# An antibody Fv interface with a DUF3846 domain-containing protein

Target, a DUF3846 domain-containing protein: MYALRIDPDATVTDLTLPATDAHIAIQEHVGCEAVDQGVYHRRAALHIHGNGLKLGLPQNLAAWALASAWRGMPLYPLAGPVVITGRTASGDMAALDNDLAQHAKAVAQTVRDTVSEWRERPPASNEAAIKELFAYAAHDVASSGQ

Starting Fv: VH: EVQLQESGPSLVKPSQTLSLTCSVTGDDIFLYVWSWIRKFPGNKLEYMGYINFDGNTDYHPSLKSRISITRDTSKNQYYLQLNSVTTEDTATYYCASLFQAVWGAGTTVTVSS VL: DIVLTQSPATLSVTPGDSVSLSCRASQSVYLSLHWYQQKSHESPRLLIKYASTLNSGIPSRFSGSGSGTDFTLSINSVETEDFGMYFCQQSSNLPYTFGGGTKLEIK

In silico complex, binder last:
Amino acid sequence: MYALRIDPDATVTDLTLPATDAHIAIQEHVGCEAVDQGVYHRRAALHIHGNGLKLGLPQNLAAWALASAWRGMPLYPLAGPVVITGRTASGDMAALDNDLAQHAKAVAQTVRDTVSEWRERPPASNEAAIKELFAYAAHDVASSGQ
Amino acid sequence: EVQLQESGPSLVKPSQTLSLTCSVTGDDIFLYVWSWIRKFPGNKLEYMGYINFDGNTDYHPSLKSRISITRDTSKNQYYLQLNSVTTEDTATYYCASLFQAVWGAGTTVTVSS
Amino acid sequence: DIVLTQSPATLSVTPGDSVSLSCRASQSVYLSLHWYQQKSHESPRLLIKYASTLNSGIPSRFSGSGSGTDFTLSINSVETEDFGMYFCQQSSNLPYTFGGGTKLEIK
């Protein structure tokens, strides 16, 4: 079952999850037993660390930007590794569609490029940074696969 | 490029307070989790605690009664305060963001009369 | 606290040898296990994140494997610049903890 892991440094790893017990593999990649699920696109699910903010895990800007772009408005902070799987019309886990995987890879690349640019041109505040990233990610998903 | 630099005294007397500063230069410090780690003689590393981007802290249970980690975002600085030190607190102290793989150069602190 | 036990404590090798370093956790840390190198008078350097993901800029002779409680760092064809201390670190539960280290030294 094709899936992606997005790490907090915005690296993206292709995954092949087992057809049975995919939830166990997701726990291993996310790093906890209590994995939360977020649905921000009808054909995808984000599997998110259930306690990542409390643990002080680093924020996952690429996963946040992707989820926010799919949702159409900024999301709450996400922390730690995030796994993205596909989703059937009935809500069952499925292989991630290639067009959605391309959204994730495009947004992750944009986040890496933007954060690199910020080292020389820092944003005025965290709020300004978040607004800038959301705008770029929204453009990426609107331009890709449509 | 991100750089972290620890500063503070290299010698502290027993029962005094150890105070260290971590200065961040050349970087966007937003969204980082800042940690203090120390390395004892004999190469044992101890994670002391962190301060999150929202100001929340967590401390190693063995240090909780005498440690404080604070920040001044306007100065791009993070601080360690360790009260009531003993010779067992002799170590090299690092500030770091572990998950962004950014560590300071370290500062060696000796606790001695 | 999660205890990370590294073995061997010291590993003496000749450049060109291939080696494996072990890290065992007292309870499952899933894939939330990271490897650092520290050379004399230097800060630790992240080699491997999340058990097997090579950090940017790290030579491909380094690799990591394992999940849960048993983890291995492998160095294929050790080079002279690889000698030093190696630490594992877990981020599955607070407080975060480090292993006791493995010293890689020239034979």

In the starting model, the light chain meets target strand residues R5 and D7, nearby D9, and the helix-to-loop stretch E28–C32. The heavy chain covers target L55–L61 and reaches N126. Numbering is sequential along each chain, and residues without a chain label belong to the target. All structures and effects come from computational prediction, and none has been confirmed by experiment. Each mutant is built on and compared with the current lead, initially the starting Fv.

## CDR-H1 and the central loops

The heavy-chain F30→L + L31→K + F99→L mutant has a looser predicted grip on the target. The original side chains lie against N126, L61 and P58, respectively. The mutant cannot be placed reliably, so its contacts offer no explanation, although shrinking aromatic side chains and putting a charge beside L61 could both be costly.

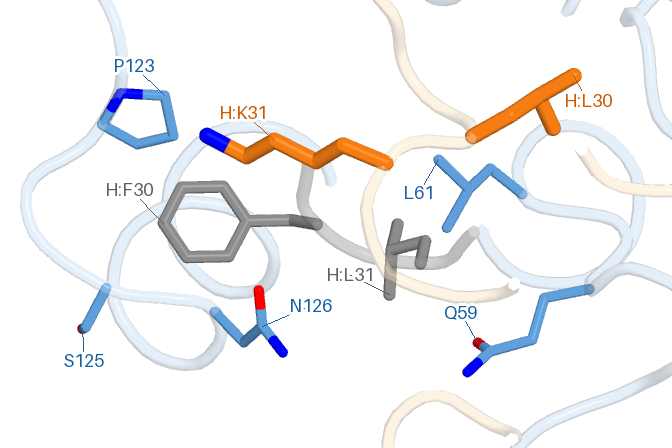
Heavy-chain L31→K and F30→L, overlaid on the earlier pose near target Q59, L61, P123, S125 and N126, with old side chains gray, new ones orange and target residues blue. In every panel, a dashed line is a polar contact in that particular model; the text counts only contacts that most of the models share.

In the light-chain S92→V mutant, predicted recognition of the target improves. Serine and valine at this CDR-L3 position both only graze G31 and L55, so the contacts do not account for the gain. This mutant becomes the current lead.

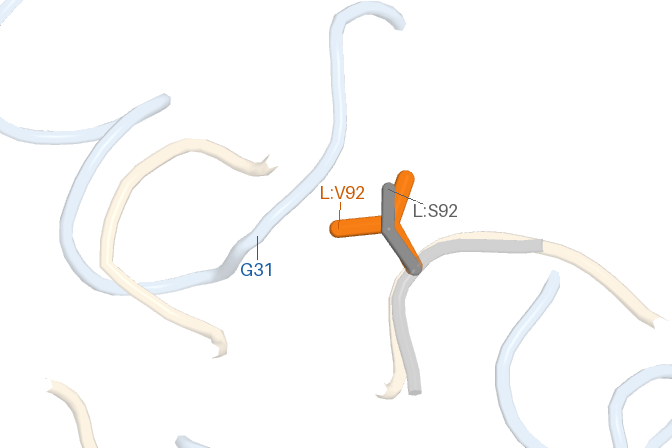
Light-chain S92→V beside target G31.

With heavy-chain D28→S + V33→T + D58→N, the modelled hold on the target is stronger. In CDR-H1, heavy-chain S28 rests against W118, whereas the aspartate only brushed P123, and heavy-chain position 33 moves from G56 to P58. In CDR-H2, heavy-chain N58 hydrogen-bonds to the G56 backbone, where the aspartate had no stable partner.

The Fv repositions, gaining contacts with V111, V115 and P123, while heavy-chain Y50 gives up its K54 backbone bond and its packing against L55 and G56. Shedding acidic charge may ease the approach to these uncharged surfaces, but no mutation is tested alone. All three are carried forward.

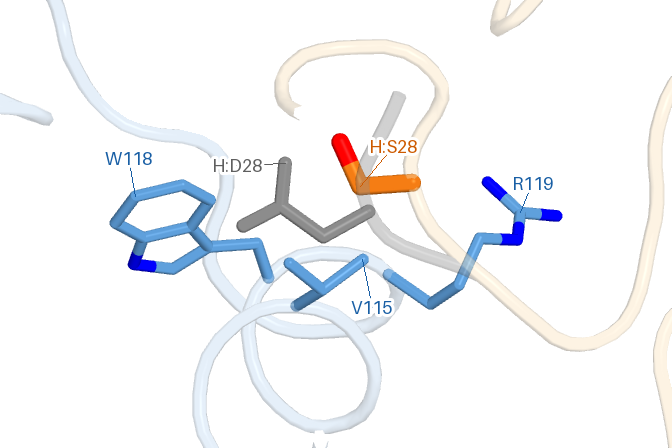
Heavy-chain D28→S near target V115, W118 and R119, with the old binder overlaid on the new pose.

After heavy-chain F30→L + F99→Y plus light-chain L94→Q, predicted affinity is lower. Heavy-chain F30 spans W118, P123, S125 and N126, of which leucine retains only P123. Heavy-chain Y99 preserves the contacts with P8, D9 and P58, and light-chain Q94 adds a hydrogen bond to the G56 backbone. Losing the broad aromatic face at heavy-chain position 30 is a plausible cause, though not an isolated one.

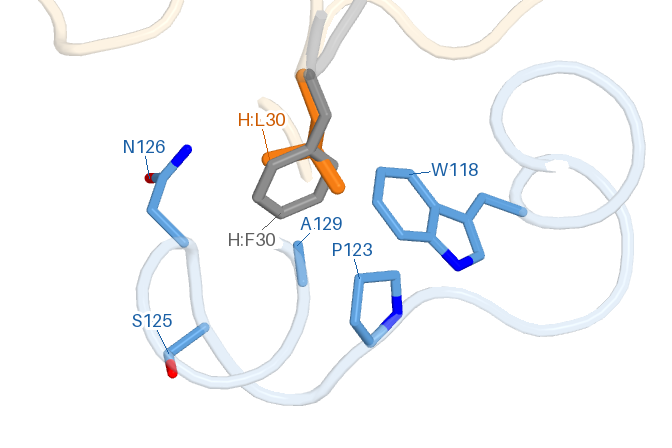
Heavy-chain F30→L among target W118, P123, S125, N126 and A129.

## The light-chain face and the target helices

The light-chain L31→M + Y96→F mutant is predicted to grip the target more tightly. In CDR-L1, methionine keeps the leucine's backbone hydrogen bond with E28 and its packing against E28 and H29. In CDR-L3, phenylalanine settles onto L57 and P58, which the tyrosine only skimmed. A ring without a hydroxyl may suit this nonpolar patch, although methionine could also contribute. Both mutations enter the current lead.

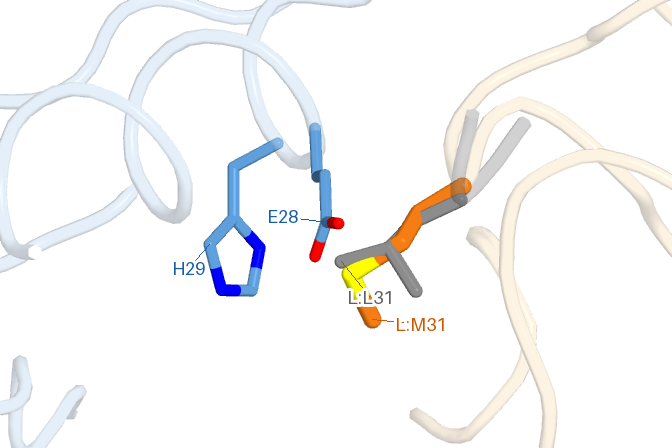
Light-chain L31→M beside target E28 and H29.

In the mutant combining heavy-chain L31→E with light-chain Y50→F, computed recognition is far poorer. Heavy-chain L31 sits among L61, W118 and A129, but glutamate leaves this hydrophobic pocket and makes only glancing contact with V115 and R119. Neighbouring heavy-chain contacts with V115, W118 and W64 also disappear. Light-chain F50 still lies against R5, D7 and P81, so the likelier cause is the cost of burying a carboxylate.

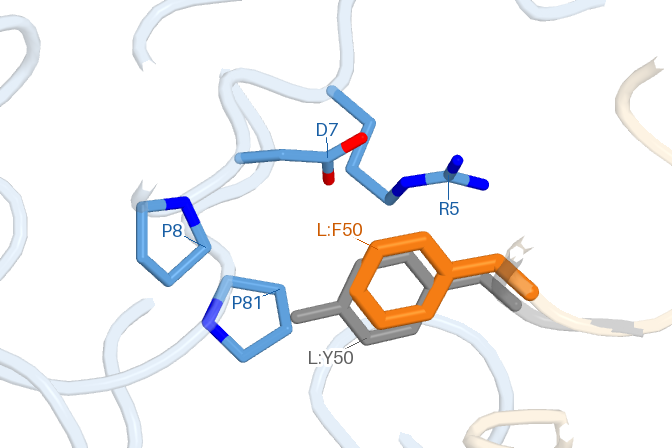
Light-chain Y50→F near target R5, D7, P8 and P81.

With light-chain Y30→E + Y50→S, the predicted hold is much weaker. Light-chain Y30 covers E28, G31 and C32 and hydrogen-bonds to the E33 backbone. Glutamate keeps that bond but loses the coverage and brings its charge close to that of E33. In CDR-L2, serine maintains none of the tyrosine's contacts with R5, D7 and P81. The Fv reorients, and a new salt bridge between heavy-chain D27 and R119 does not compensate. Lost aromatic surface and charge repulsion probably both matter.

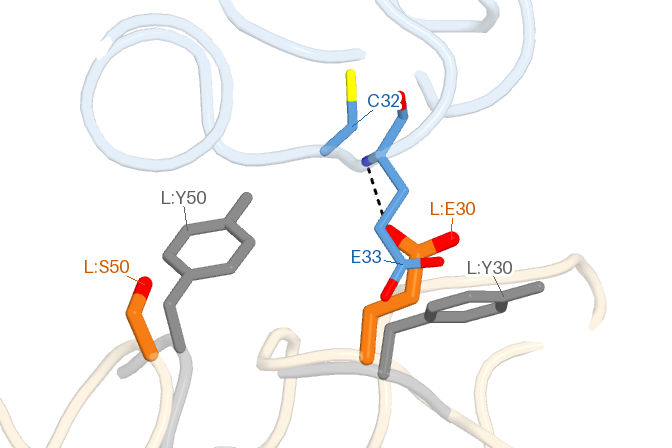
Light-chain Y30→E and Y50→S, with target C32 and E33 drawn and the old binder overlaid on the new pose.

After heavy-chain S28→D + L31→D, the expected affinity is far lower. The serine had a backbone hydrogen bond with V115 and lay against W118, while the leucine occupied the hydrophobic pocket. Neither aspartate engages the target consistently. The Fv moves, and heavy-chain F30 parts from W118 and N126. This again suggests that acidic side chains suit the surface around W118 poorly.

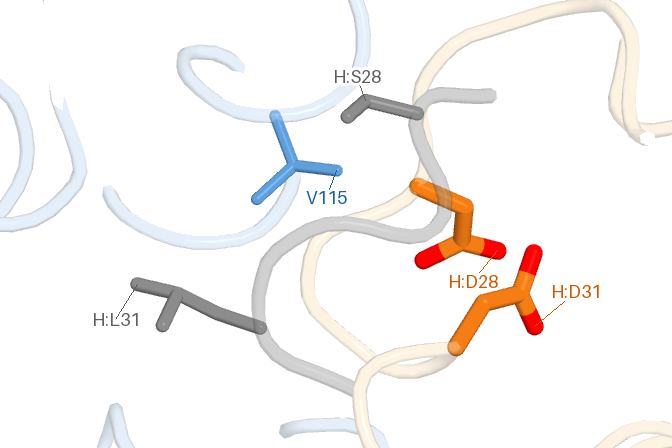
Heavy-chain L31→D and S28→D, with target V115 drawn and the old binder overlaid on the new pose.

The heavy-chain L31→I + F99→W mutant has a looser modelled grip. Isoleucine retains L61 and W118 and exchanges A129 for V115. In CDR-H3, tryptophan contacts P58 in place of the phenylalanine's P8 and D9. Heavy-chain S28 loses its backbone bond with V115, and heavy-chain F30 leaves W118. Both mutations preserve hydrophobic character, so shape may be the issue, through earlier branching or a larger ring.

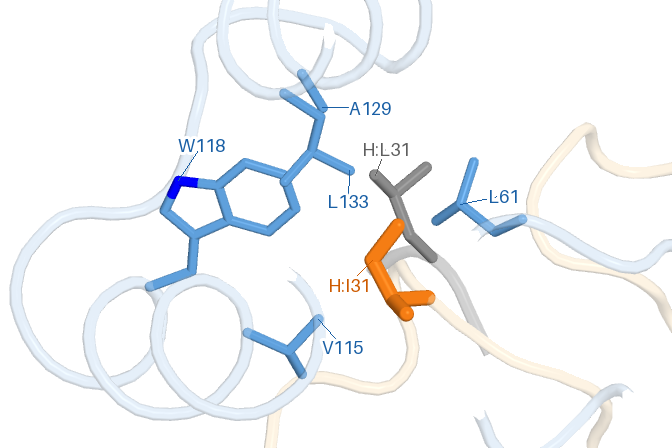
Heavy-chain L31→I among target L61, V115, W118, A129 and L133.

## Around target P58 and the CDR-H1 edge

In the heavy-chain N52→D mutant, predicted recognition is poorer. This CDR-H2 asparagine lies against Q59 and hydrogen-bonds to its backbone, whereas aspartate makes only marginal contact. Heavy-chain Y50 and L98 also lose P58. The side chains are similar in size, so the loss probably reflects the added charge or the missing amide, which can donate a hydrogen bond as a carboxylate cannot.

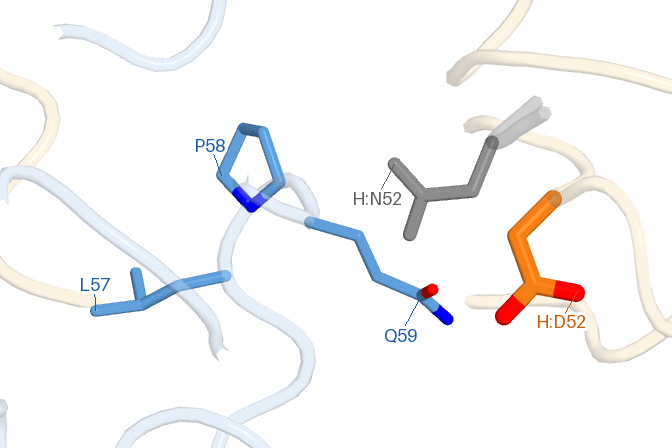
Heavy-chain N52→D near target L57, P58 and Q59.

With heavy-chain L98→N plus light-chain L94→P, the computed hold is stronger. In CDR-H3, asparagine trades the leucine's packing against P58 for faint contact with D9 and P58. In CDR-L3, proline nestles against L57, whereas leucine only brushed L55 and G56. Proline may provide a compact nonpolar contact and stiffen the loop, but the two effects cannot be separated. This pair joins the current lead.

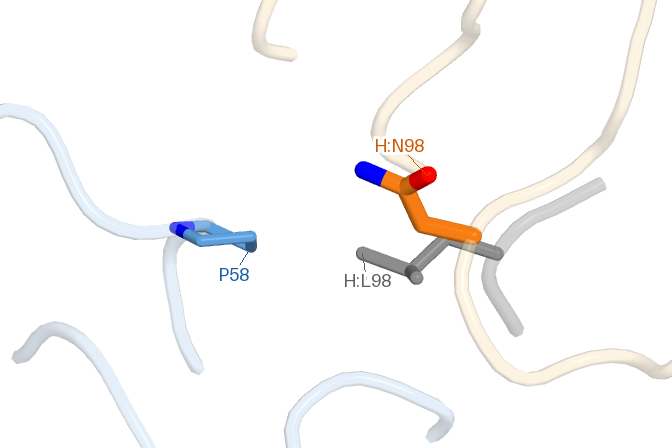
Heavy-chain L98→N beside target P58.

After heavy-chain D27→T, predicted affinity is about the same. The aspartate rests against V115, while threonine lightly contacts V115, S116 and R119. Elsewhere, heavy-chain N52 gains a bond to the L57 backbone and heavy-chain F99 loses D9. The charge at this position appears dispensable, and the current lead is unchanged.

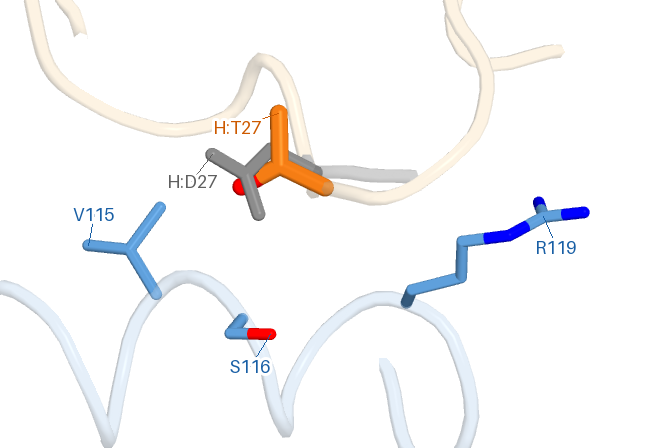
Heavy-chain D27→T near target V115, S116 and R119.

The heavy-chain T33→M mutant is predicted to grip more loosely. Both side chains meet P58, but with methionine the heavy chain loses contacts from its D27 to V115, its F53 to W64 and its F99 to D9. The longer side chain may hold the surrounding loops away from the target.

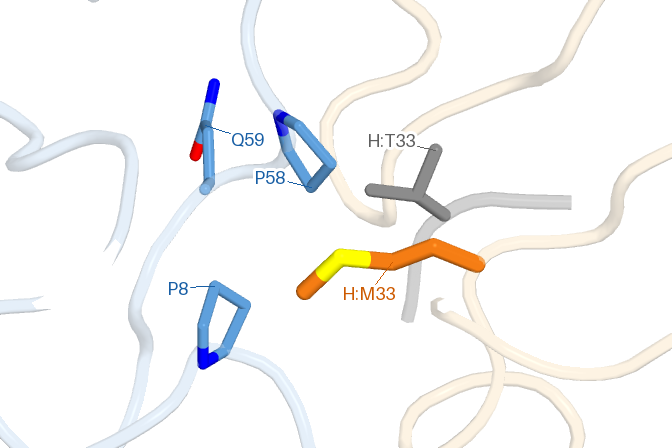
Heavy-chain T33→M near target P8, P58 and Q59.

## Across the heavy-chain and light-chain faces

In the mutant pairing heavy-chain G26→Q with light-chain V92→N, modelled recognition roughly equals that of the current lead. The glycine lay loosely near S116 and R119, and glutamine forms a hydrogen bond to S116 through its backbone. Asparagine loosens the valine's contact with G31, while heavy-chain L31 loses V115 and light-chain Y30 loses its E33 bond. Gains and losses may cancel, and neither mutation is retained.

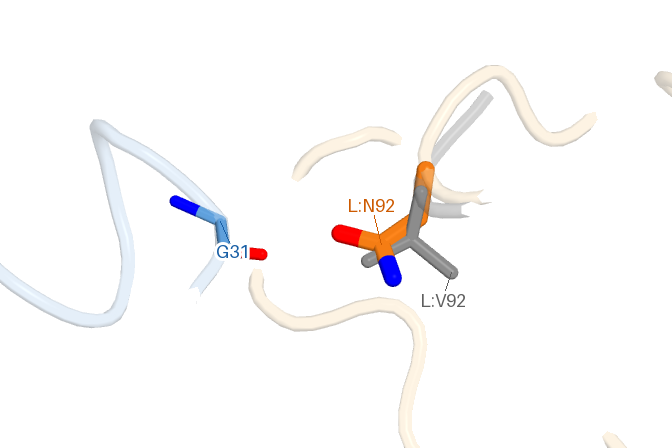
Light-chain V92→N beside target G31.

With heavy-chain T33→D + F53→Y plus light-chain Y30→D, the predicted hold is much weaker. Heavy-chain D33 keeps P58 and adds a bond to the Q59 backbone. Heavy-chain Y53 hydrogen-bonds to Q59 but gives up the phenylalanine's contacts with L61 and W64. Light-chain D30 exchanges the E33 backbone bond for one to C32, no longer covers C32, and sits against acidic E28. The new polar bonds apparently cannot offset the lost packing and added negative charge.

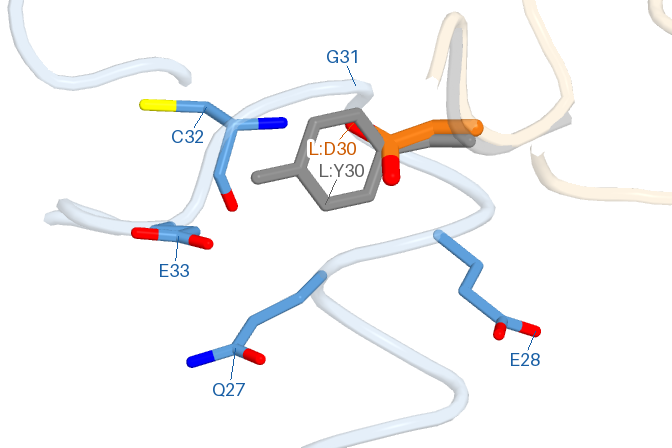
Light-chain Y30→D among target Q27, E28, G31, C32 and E33.

After heavy-chain T33→F, computed affinity is lower. The ring still meets P58, but heavy-chain Y50 loses P58, heavy-chain N52 no longer rests against Q59, and heavy-chain D27 leaves V115. As with methionine, extra bulk seems to displace neighbouring residues.

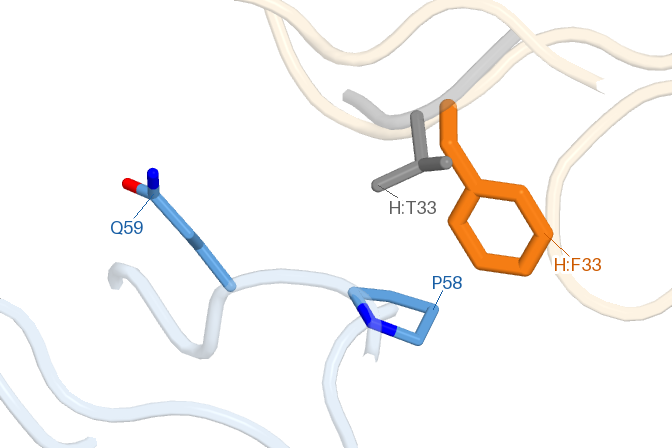
Heavy-chain T33→F beside target P58 and Q59.

The light-chain Y50→R + F96→L mutant has a far looser predicted grip. Arginine keeps the tyrosine's contacts with R5 and P81, forms a salt bridge with D7 and bonds to the H29 backbone, but it also brings positive charge close to R5. Light-chain K49 loses its links to D7 and T11, and light-chain M31 its backbone bond with E28. Leucine fails to maintain the phenylalanine's contacts with L57 and P58. Competition for D7, repulsion from R5 and the missing ring could each contribute.

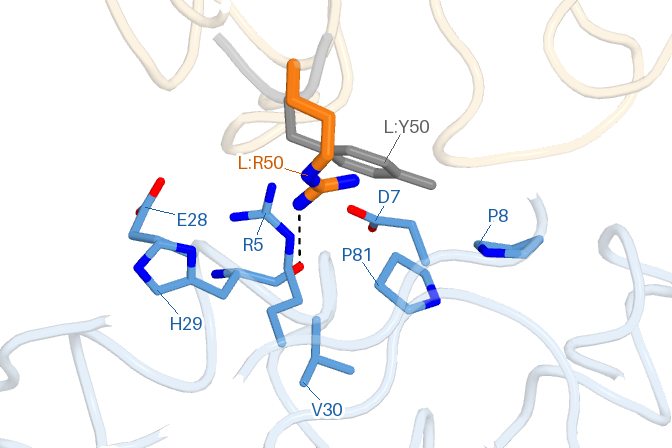
Light-chain Y50→R among target R5, D7, P8, E28, H29, V30 and P81.

## The complete interface

The best design carries heavy-chain D28→S + V33→T + D58→N + L98→N and light-chain L31→M + S92→V + L94→P + Y96→F. It is predicted to bind far better than the starting Fv, and its interface is modelled with confidence.

Final Fv: VH: EVQLQESGPSLVKPSQTLSLTCSVTGDSIFLYTWSWIRKFPGNKLEYMGYINFDGNTNYHPSLKSRISITRDTSKNQYYLQLNSVTTEDTATYYCASNFQAVWGAGTTVTVSS VL: DIVLTQSPATLSVTPGDSVSLSCRASQSVYMSLHWYQQKSHESPRLLIKYASTLNSGIPSRFSGSGSGTDFTLSINSVETEDFGMYFCQQSVNPPFTFGGGTKLEIK

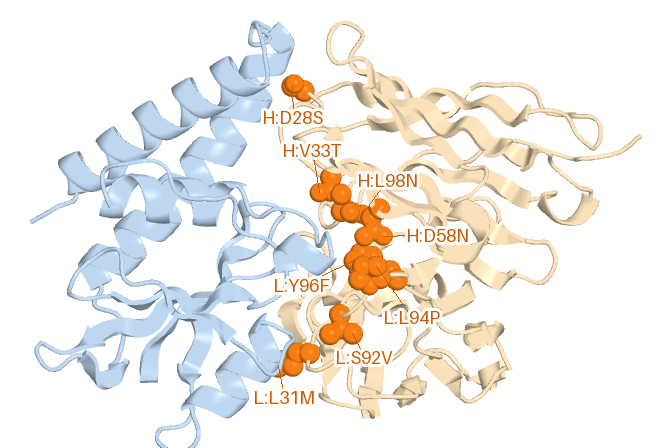
The whole final complex, with the target pale blue, the binder pale orange and side chains that differ from the start shown as orange spheres.

Many positions change only in combination, so their individual preferences remain inferences. Around target L61, W64, V115, W118 and P123–N126, the predictions favor uncharged, closely fitting side chains: serine at heavy-chain 28, leucine at 31, and phenylalanine at 30 and 53. Along target L55–Q59, they favor a small threonine at heavy-chain 33 and neutral amides at heavy-chain 52 and 58 for backbone hydrogen bonds. Light-chain P94 and F96 supply nonpolar surface for L57 and P58, while heavy-chain F99 bridges to P8 and D9.

On the light-chain face, the predictions favor aromatic rings at position 30, over target E28–C32, and position 50, over R5, D7 and P81. The favored arrangement also includes light-chain M31 against E28 and H29, light-chain T53 bonded to R5, and framework light-chain K49 paired with D7 and D9.

The models disfavor acidic side chains at heavy-chain 31 and 52 and light-chain 30, bulk at heavy-chain 33, and replacing the interface rings with smaller or charged groups. An added hydrogen bond or salt bridge is not expected to help when it comes at the cost of this packing.